A protein surface that mixes greasy side chains with charged ones poses a chemical problem: a binder has to bury nonpolar area without leaving polar groups stranded, away from both water and a partner. Here that surface belonged to a cupin domain-containing protein from an unclassified Streptomyces, and the binder was an 89-residue minibinder. All structures and outcomes below were computed, and none rests on a binding measurement.

Target sequence: MAGLVRKNFDSADETRPFRDGTGRLDLLMTNGGPVGRAVFEPGWHWTEHVGPLVGTDRCTAAHTAYMVSGRMKIVMDDGESTEYAAGDFMEVAPGHDAWVVGDEACVVLDWTGFGDYAKPRSG

Starting binder: SHSLSSEKLLEKISFFFIGVPITGADFLKIIENRIKKAKNPEIKEKLIFVRDAFISYIEKFDKGEMDFLEMYKKVNRLYTEYEDAILSQ

A model of the two together, with the target as the first chain:
């Protein structure tokens, strides 16, 4: 395993446009696991664009993320909510909905919860 | 089916399949829904293969027969190769 990794999202290991045109994902495979740069277009809403594919109205994944630009509202199952904006560090527990706020795209870096699972075994 | 230990992993590990992280358990819901709706036998067989392969990779990781990054890469490739069947038209 190399001690230094240098990668760039503009030449990502994988790029996935969202099927409905509401965004895209650039994915980097790092020593610590995958890291995504997601672009969510205005009007993107988890319950509307992701929920029907999964068959639920709530996201059950945990997130560790950083808001590069734009604004996103996140609402937890218990009603707790906040709006994230550029520069915010994000920790989001399972059980939430999310949507882009305003007319600017939301750009998020997400290195969701791979912690000890992604680490090389070290004794 | 799969072990109880692997069932807990499916709820804890997330994958960037549809542009956002979803849990392995939610990915299986997608696959099961597509299997139920598939009218073309060849597409249905592909979906069953995807389900079984995904479960197998998770179980190998759980048993220590495959490390996390190897498991993740194999699952990710499985998704990209079968994406049209998985997400439907």
């Amino acid at each position: 395993m190399a001690g230094l990794v240098r990668k760039n999202f503009d030449s990502a290991d994988e790029t996935r446009p969202f099927r409905d045109g509401t965004g895209r994902l650039d994915l980097l495979m790092t020593n610590g696991g995958p890291v995504g740069r997601a672009v969510f277009e205005p009007g993107w809403h988890w319950t509307e664009h992701v929920g029907p594919l999964v068959g639920t109205d709530r996201c059950t994944a945990a997130h560790t993320a950083y808001m590069v630009s734009g604004r996103m509202k996140i609402v937890m199952d218990d009603g707790e909510s906040t709006e994230y904006a550029a520069g915010d560090f994000m920790e989001v527990a399972p059980g939430h909905d999310a949507w882009v706020v305003g007319d600017e795209a939301c750009v998020v870096l997400d290195w969701t919860g791979f912690g000890d699972y992604a680490k090389p075994r070290s004794g | 089916s799969h072990s109880l230990s692997s069932e807990k992993l499916l709820e804890k590990i997330s994958f960037f399949f549809i542009g956002v992280p979803i849990t392995g358990a939610d990915f299986l819901k997608i696959i099961e829904n597509r299997i139920k709706k598939a009218k073309n036998p060849e597409i249905k067989e592909k979906l069953i293969f995807v389900r079984d392969a995904f479960i197998s990779y998770i179980e190998k990781f759980d048993k220590g027969e495959m490390d996390f990054l190897e498991m993740y890469k194999k699952v990710n490739r499985l998704y990209t190769e079968y994406e049209d069947a998985i997400l439907s038209q």

In the starting model, binder F16 lay on a short strand against the target's sheet. A loop and the second helix met the target's helical patch around L53 and V54, while the fourth helix ran past target M29, R16 and R19. Each step edited the reference, meaning the best binder so far, and was compared with it.

The first step, I22F with D26S, was computed to be unfavorable. In the binder's second strand, the new phenylalanine leaned on target V54, and the serine kept aspartate's hydrogen bond to target T60 but lost its packing on V54. Binder I30 also left target L53, so the added ring may not have repaid the lost packing.

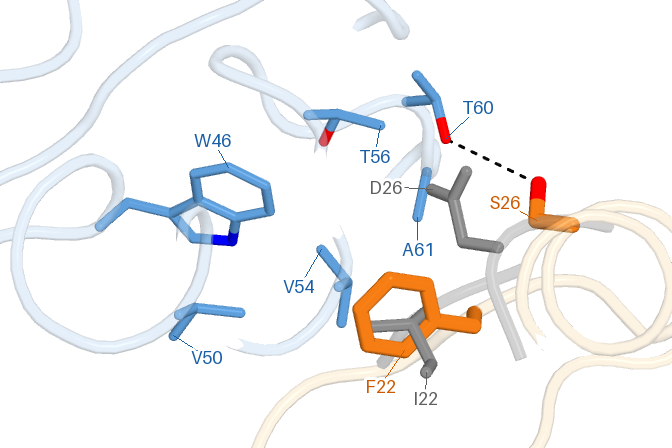
I22F and D26S near target V54, T60 and A61, with old side chains gray, new ones orange and target residues blue. Here and below, any dashes link polar atoms that lie close in one sampled model; the description keeps to bonds found in a majority of the models.

Combining S14A, F16L and I22R gave a large predicted loss, with no reliable bound arrangement. Binder F16 had covered target L25, L27, P34, G36 and D110, whereas S14 and I22 only grazed the surface. Losing the ring was a plausible cause, though it was not tested alone.

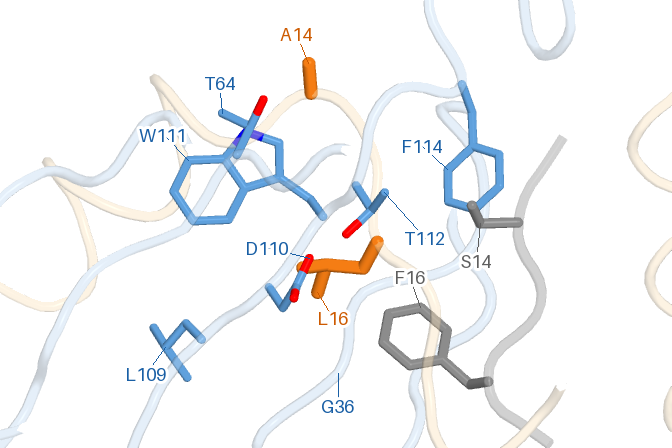
F16L and S14A, laid onto the earlier pose, near target G36, D110 and T112.

With G19M, P21S and L87E, the modelled interaction got weaker. The loop methionine reached target F40 and W44, the serine traded target H63 for T112, and the glutamate stayed against target R19. However, the binder shifted, and its F16 lost some packing and a backbone hydrogen bond to target R16. Replacing glycine and proline may have reshaped this stretch of backbone.

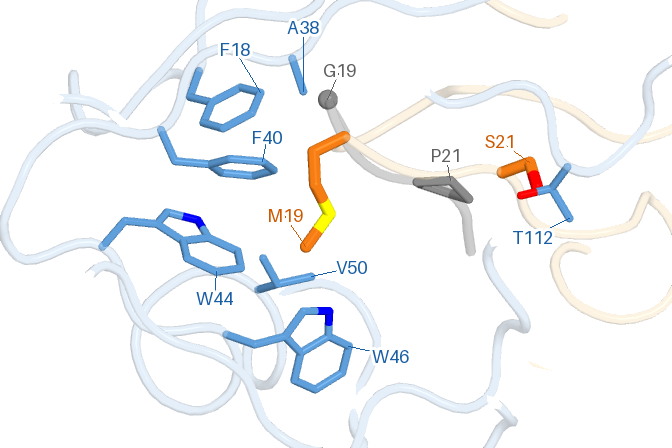
G19M and P21S near target F40, W44 and T112.

S14Y with I18L was predicted to boost binding. Where serine had only brushed the target, tyrosine extended from the first strand onto target T112 and G113. The loop leucine kept target L53 and added V50. Both edits plausibly buried more surface, and the pair became part of the reference.

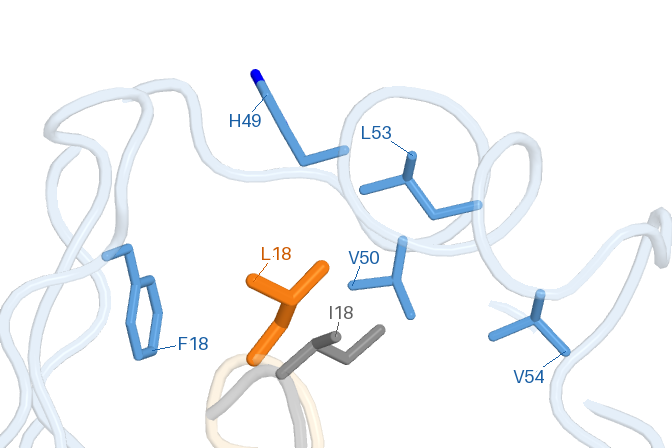
I18L beside target V50, L53 and V54.

Next came D26Q, N40D and Y72R, a predicted loss. Glutamine hydrogen-bonded to target T60, and binder position 40 stayed out of contact. Arginine in the fourth helix still lay on target M29 and P34, a nonpolar patch that may suit a charge poorly. Binder V20 also lost target W44.

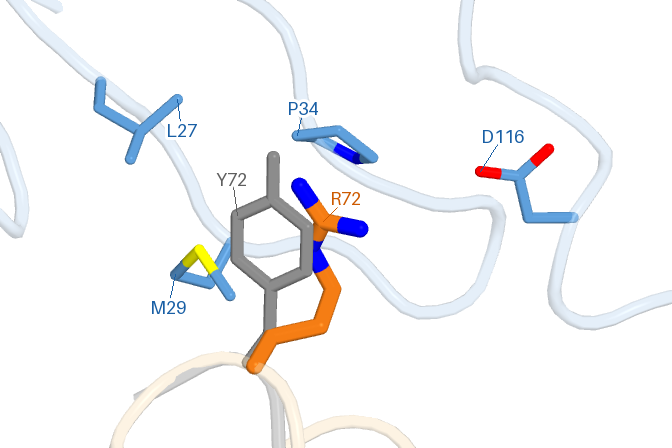
Y72R beside target L27, M29 and P34.

L9R, Y72F and E83P were computed to be strongly unfavorable, leaving no dependable pose. Binder L9 had made no steady contact, and Y72F removed only a hydroxyl above target M29 and P34. Proline at 83, which lacks a backbone NH, may have disrupted the fourth helix.

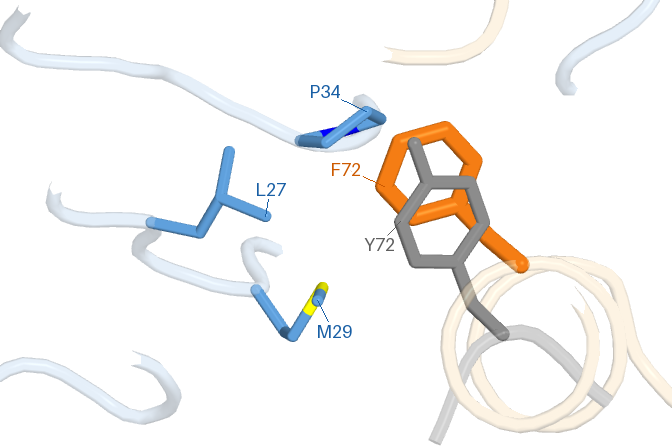
Y72F beside target L27, M29 and P34.

L18F with E81L left predicted binding about unchanged. Phenylalanine covered the same target V50 and L53 as leucine had, and binder position 81 had no lasting contact either way. The loop apparently tolerated a larger hydrophobe without profiting from it, and the reference stayed.

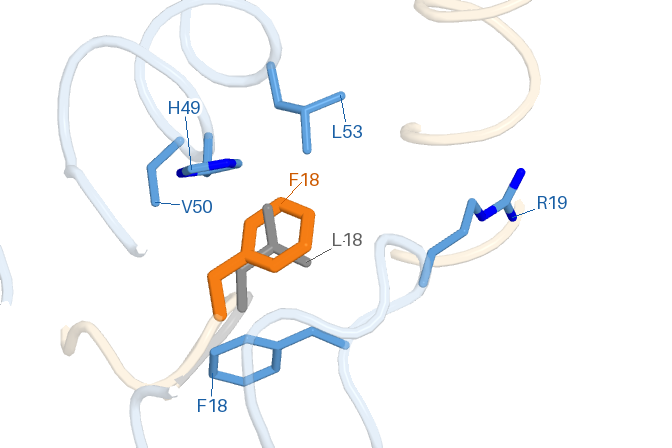
L18F near target H49, V50 and L53.

F17V with F68M was predicted to diminish binding. Binder F17 had rested on target L53 and V54, but valine merely skimmed target R16. In the fourth helix, methionine kept target G33 while giving up P34, Y117 and A118. Each replacement covered less than the ring it displaced.

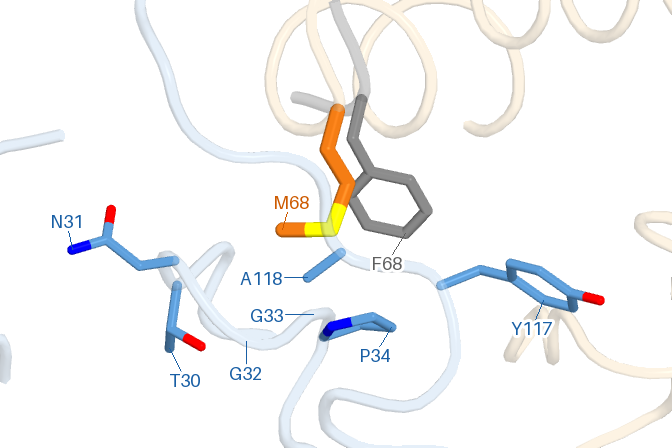
F68M near target G33, P34, Y117 and A118.

A large predicted loss followed P21V and L87M. Binder P21 had fitted against target H63, D110 and T112, and valine retained only H63. Methionine preserved the contact with target R19, so suspicion fell on the loss of proline's compact, backbone-restraining ring.

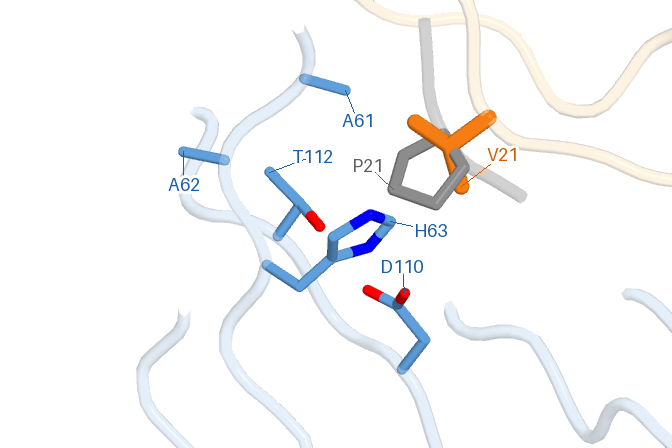
P21V among target H63, D110 and T112.

F16L, Y79L and L87F made the modelled interaction much weaker, and no trustworthy pose emerged. Binder Y79 and L87 had touched target R16 and R19, respectively, while F16 had spread across the sheet. Leucine might not fill that broad site, although the other edits could have contributed.

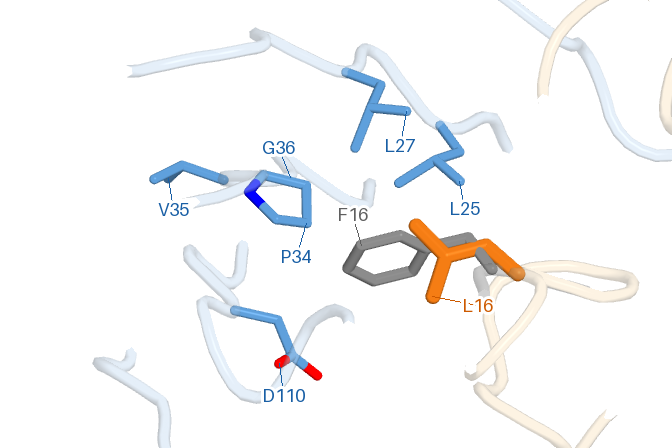
F16L against target L25, L27, P34 and D110.

Y14S with K36E was computed to be unfavorable. Serine gave up tyrosine's packing on target T112 and G113, and binder position 36 had no steady contact with either charge. This reversal supported the inference that tyrosine had contributed to the earlier predicted gain.

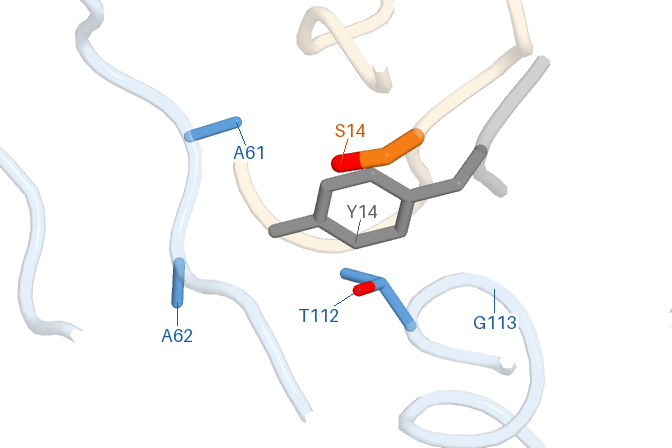
Y14S near target A61, T112 and G113.

For F17W with E83V, the result was a predicted loss. Tryptophan failed to keep phenylalanine's hold on target L53 and V54, and valine, like glutamate, hardly reached target R19. Binder V20 also left target F40 and W44. The larger ring seemed to fit less well.

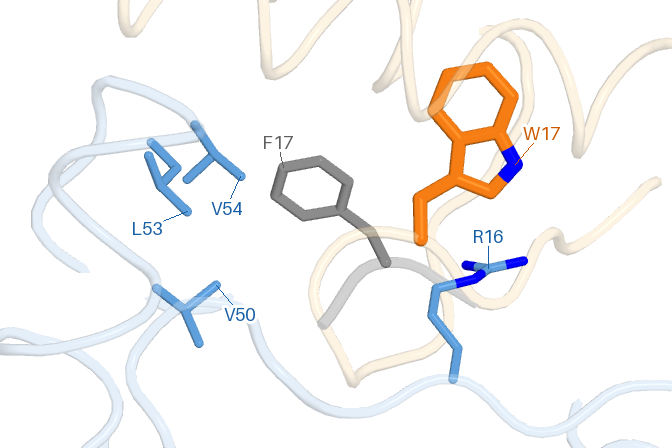
F17W near target R16, L53 and V54.

F16M with D84S was predicted to diminish binding sharply, and the binder could not be placed with confidence. Binder D84 had only glanced off target R19, making F16 the likelier cause. Methionine is hydrophobic, but offers no flat, rigid face to the target's sheet.

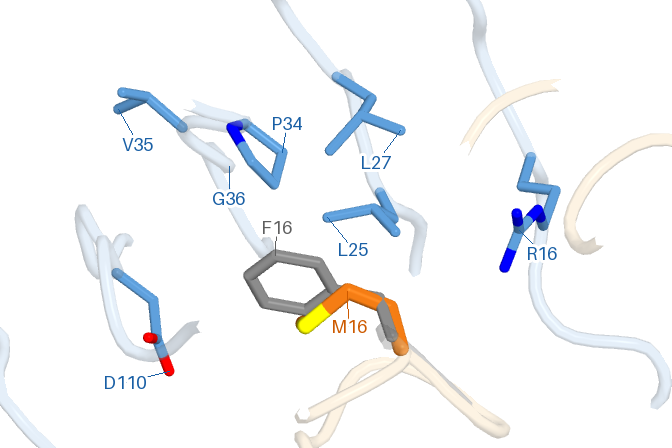
F16M against target L25, L27, G36 and D110.

F16N with F61S brought a large predicted loss. Of the ring's former partners, the small, polar asparagine reached only target L25. Serine in the third helix also dropped a faint contact with target Y117. New hydrogen bonds to the backbone of target P52 and L53 evidently did not compensate.

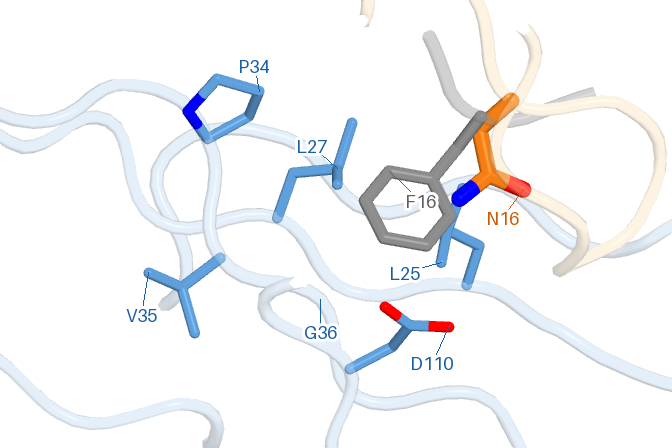
F16N near target L25, L27 and P34.

V20Q with Y72H was computed to be favorable. Valine had packed on target F40 and W44; glutamine kept W44 and hydrogen-bonded to target H63, suggesting that this pocket could reward a polar tip. Histidine held target P34 but not M29, and binder F16 and N76 formed hydrogen bonds to target R16. Both edits were carried forward, with the credit undivided.

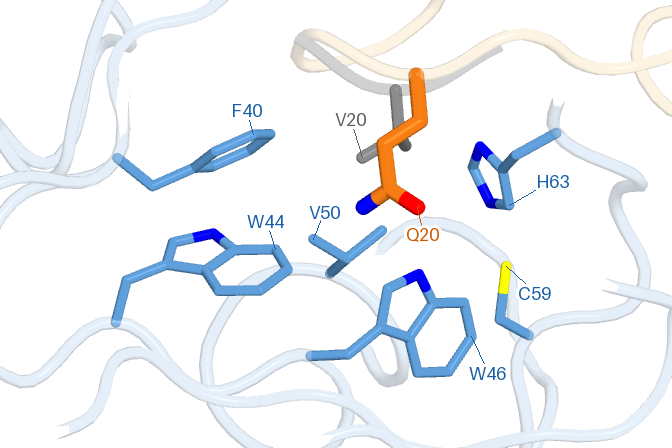
V20Q among target F40, W44 and H63.

D26Q, Y79F and E81L produced a predicted gain, and all entered the reference. Glutamine, longer than aspartate, hydrogen-bonded to the backbone of target T60. Phenylalanine loosened the contact with target R16, and leucine made no steady contact. Elsewhere, binder D62 formed a salt bridge with target R121, and binder R34 bonded to the backbone of target P52. Since D26Q had also appeared in a predicted loss, its value remained uncertain.

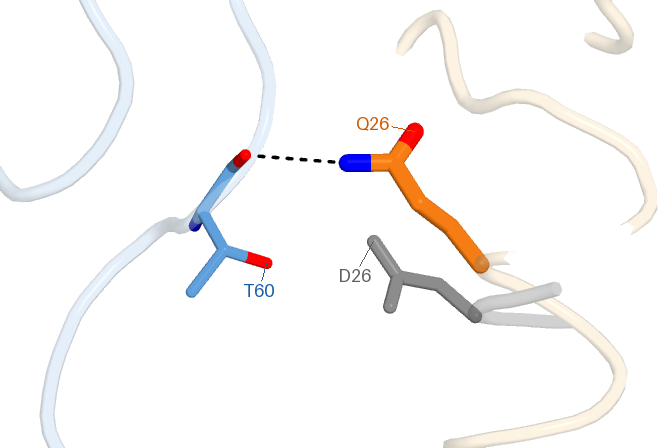
D26Q beside target T60.

The modelled interaction got weaker with H72V and Y82I. In the reference model, histidine lay on target M29 and P34, which valine scarcely reached. Isoleucine could not replace the hydrogen bond from binder Y82 to the backbone of target L53. The bond from binder Q20 to target H63 disappeared too.

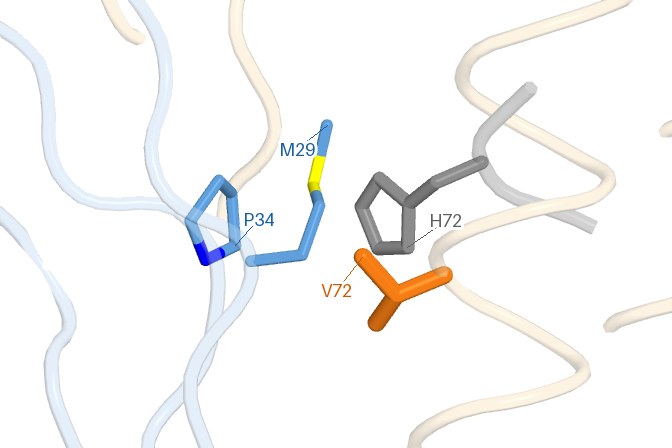
H72V beside target M29 and P34.

L4F, Y14A and Q26D were computed to be strongly unfavorable. Phenylalanine near the binder's N-terminus found target Y117, but alanine abandoned target T112 and G113, and aspartate lost the backbone bond to target T60. Polar links to target H63 and R121 also broke, so the damage appeared to spread beyond the edited sites.

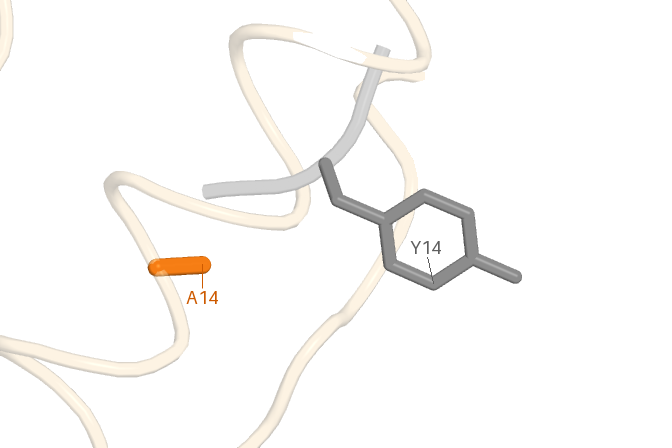
Y14A, with the old binder laid onto the new pose and no target residue close enough to be drawn.

The best design overall carried S14Y, I18L, V20Q, D26Q, Y72H, Y79F and E81L. It was predicted to bind far better than the start, with a confidently modelled interface.

Final binder: SHSLSSEKLLEKIYFFFLGQPITGAQFLKIIENRIKKAKNPEIKEKLIFVRDAFISYIEKFDKGEMDFLEMHKKVNRLFTLYEDAILSQ

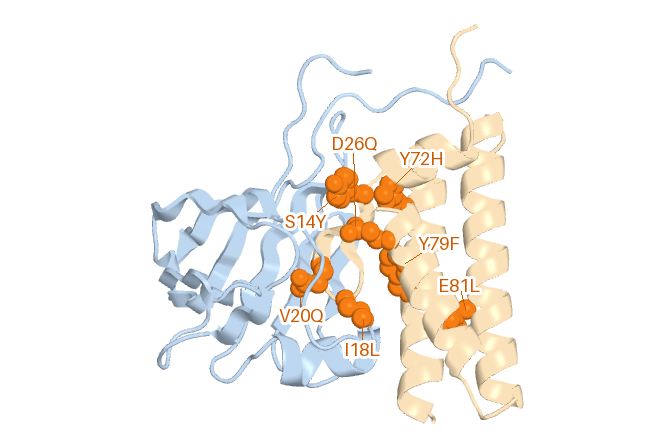
The final complex, with the target pale blue, the binder pale orange and side chains that differ from the start as orange spheres.

For this target, the predictions favored a core of well-fitted rings: binder F16 across target L25, L27, P34, G36 and D110, Y14 on target T112 and G113, and P21 against target H63. They also favored leucine or phenylalanine at binder 18 for target V50 and L53, and keeping binder F17, F68 and a ring such as histidine at 72, over target M29 and P34. Around that core, they favored polar side chains long enough to find a partner: binder Q20 for target H63, and Q26, R34 and Y82 for the target backbone at T60, P52 and L53. Binder acids at 62, 83 and 84 paired with target R121 and R19.

The predictions disfavored replacing F16 or P21, shrinking Y14, putting valine or tryptophan at 17, and introducing proline into the fourth helix. Because edits always came in groups, these preferences were inferences, best supported at binder positions 14 and 16.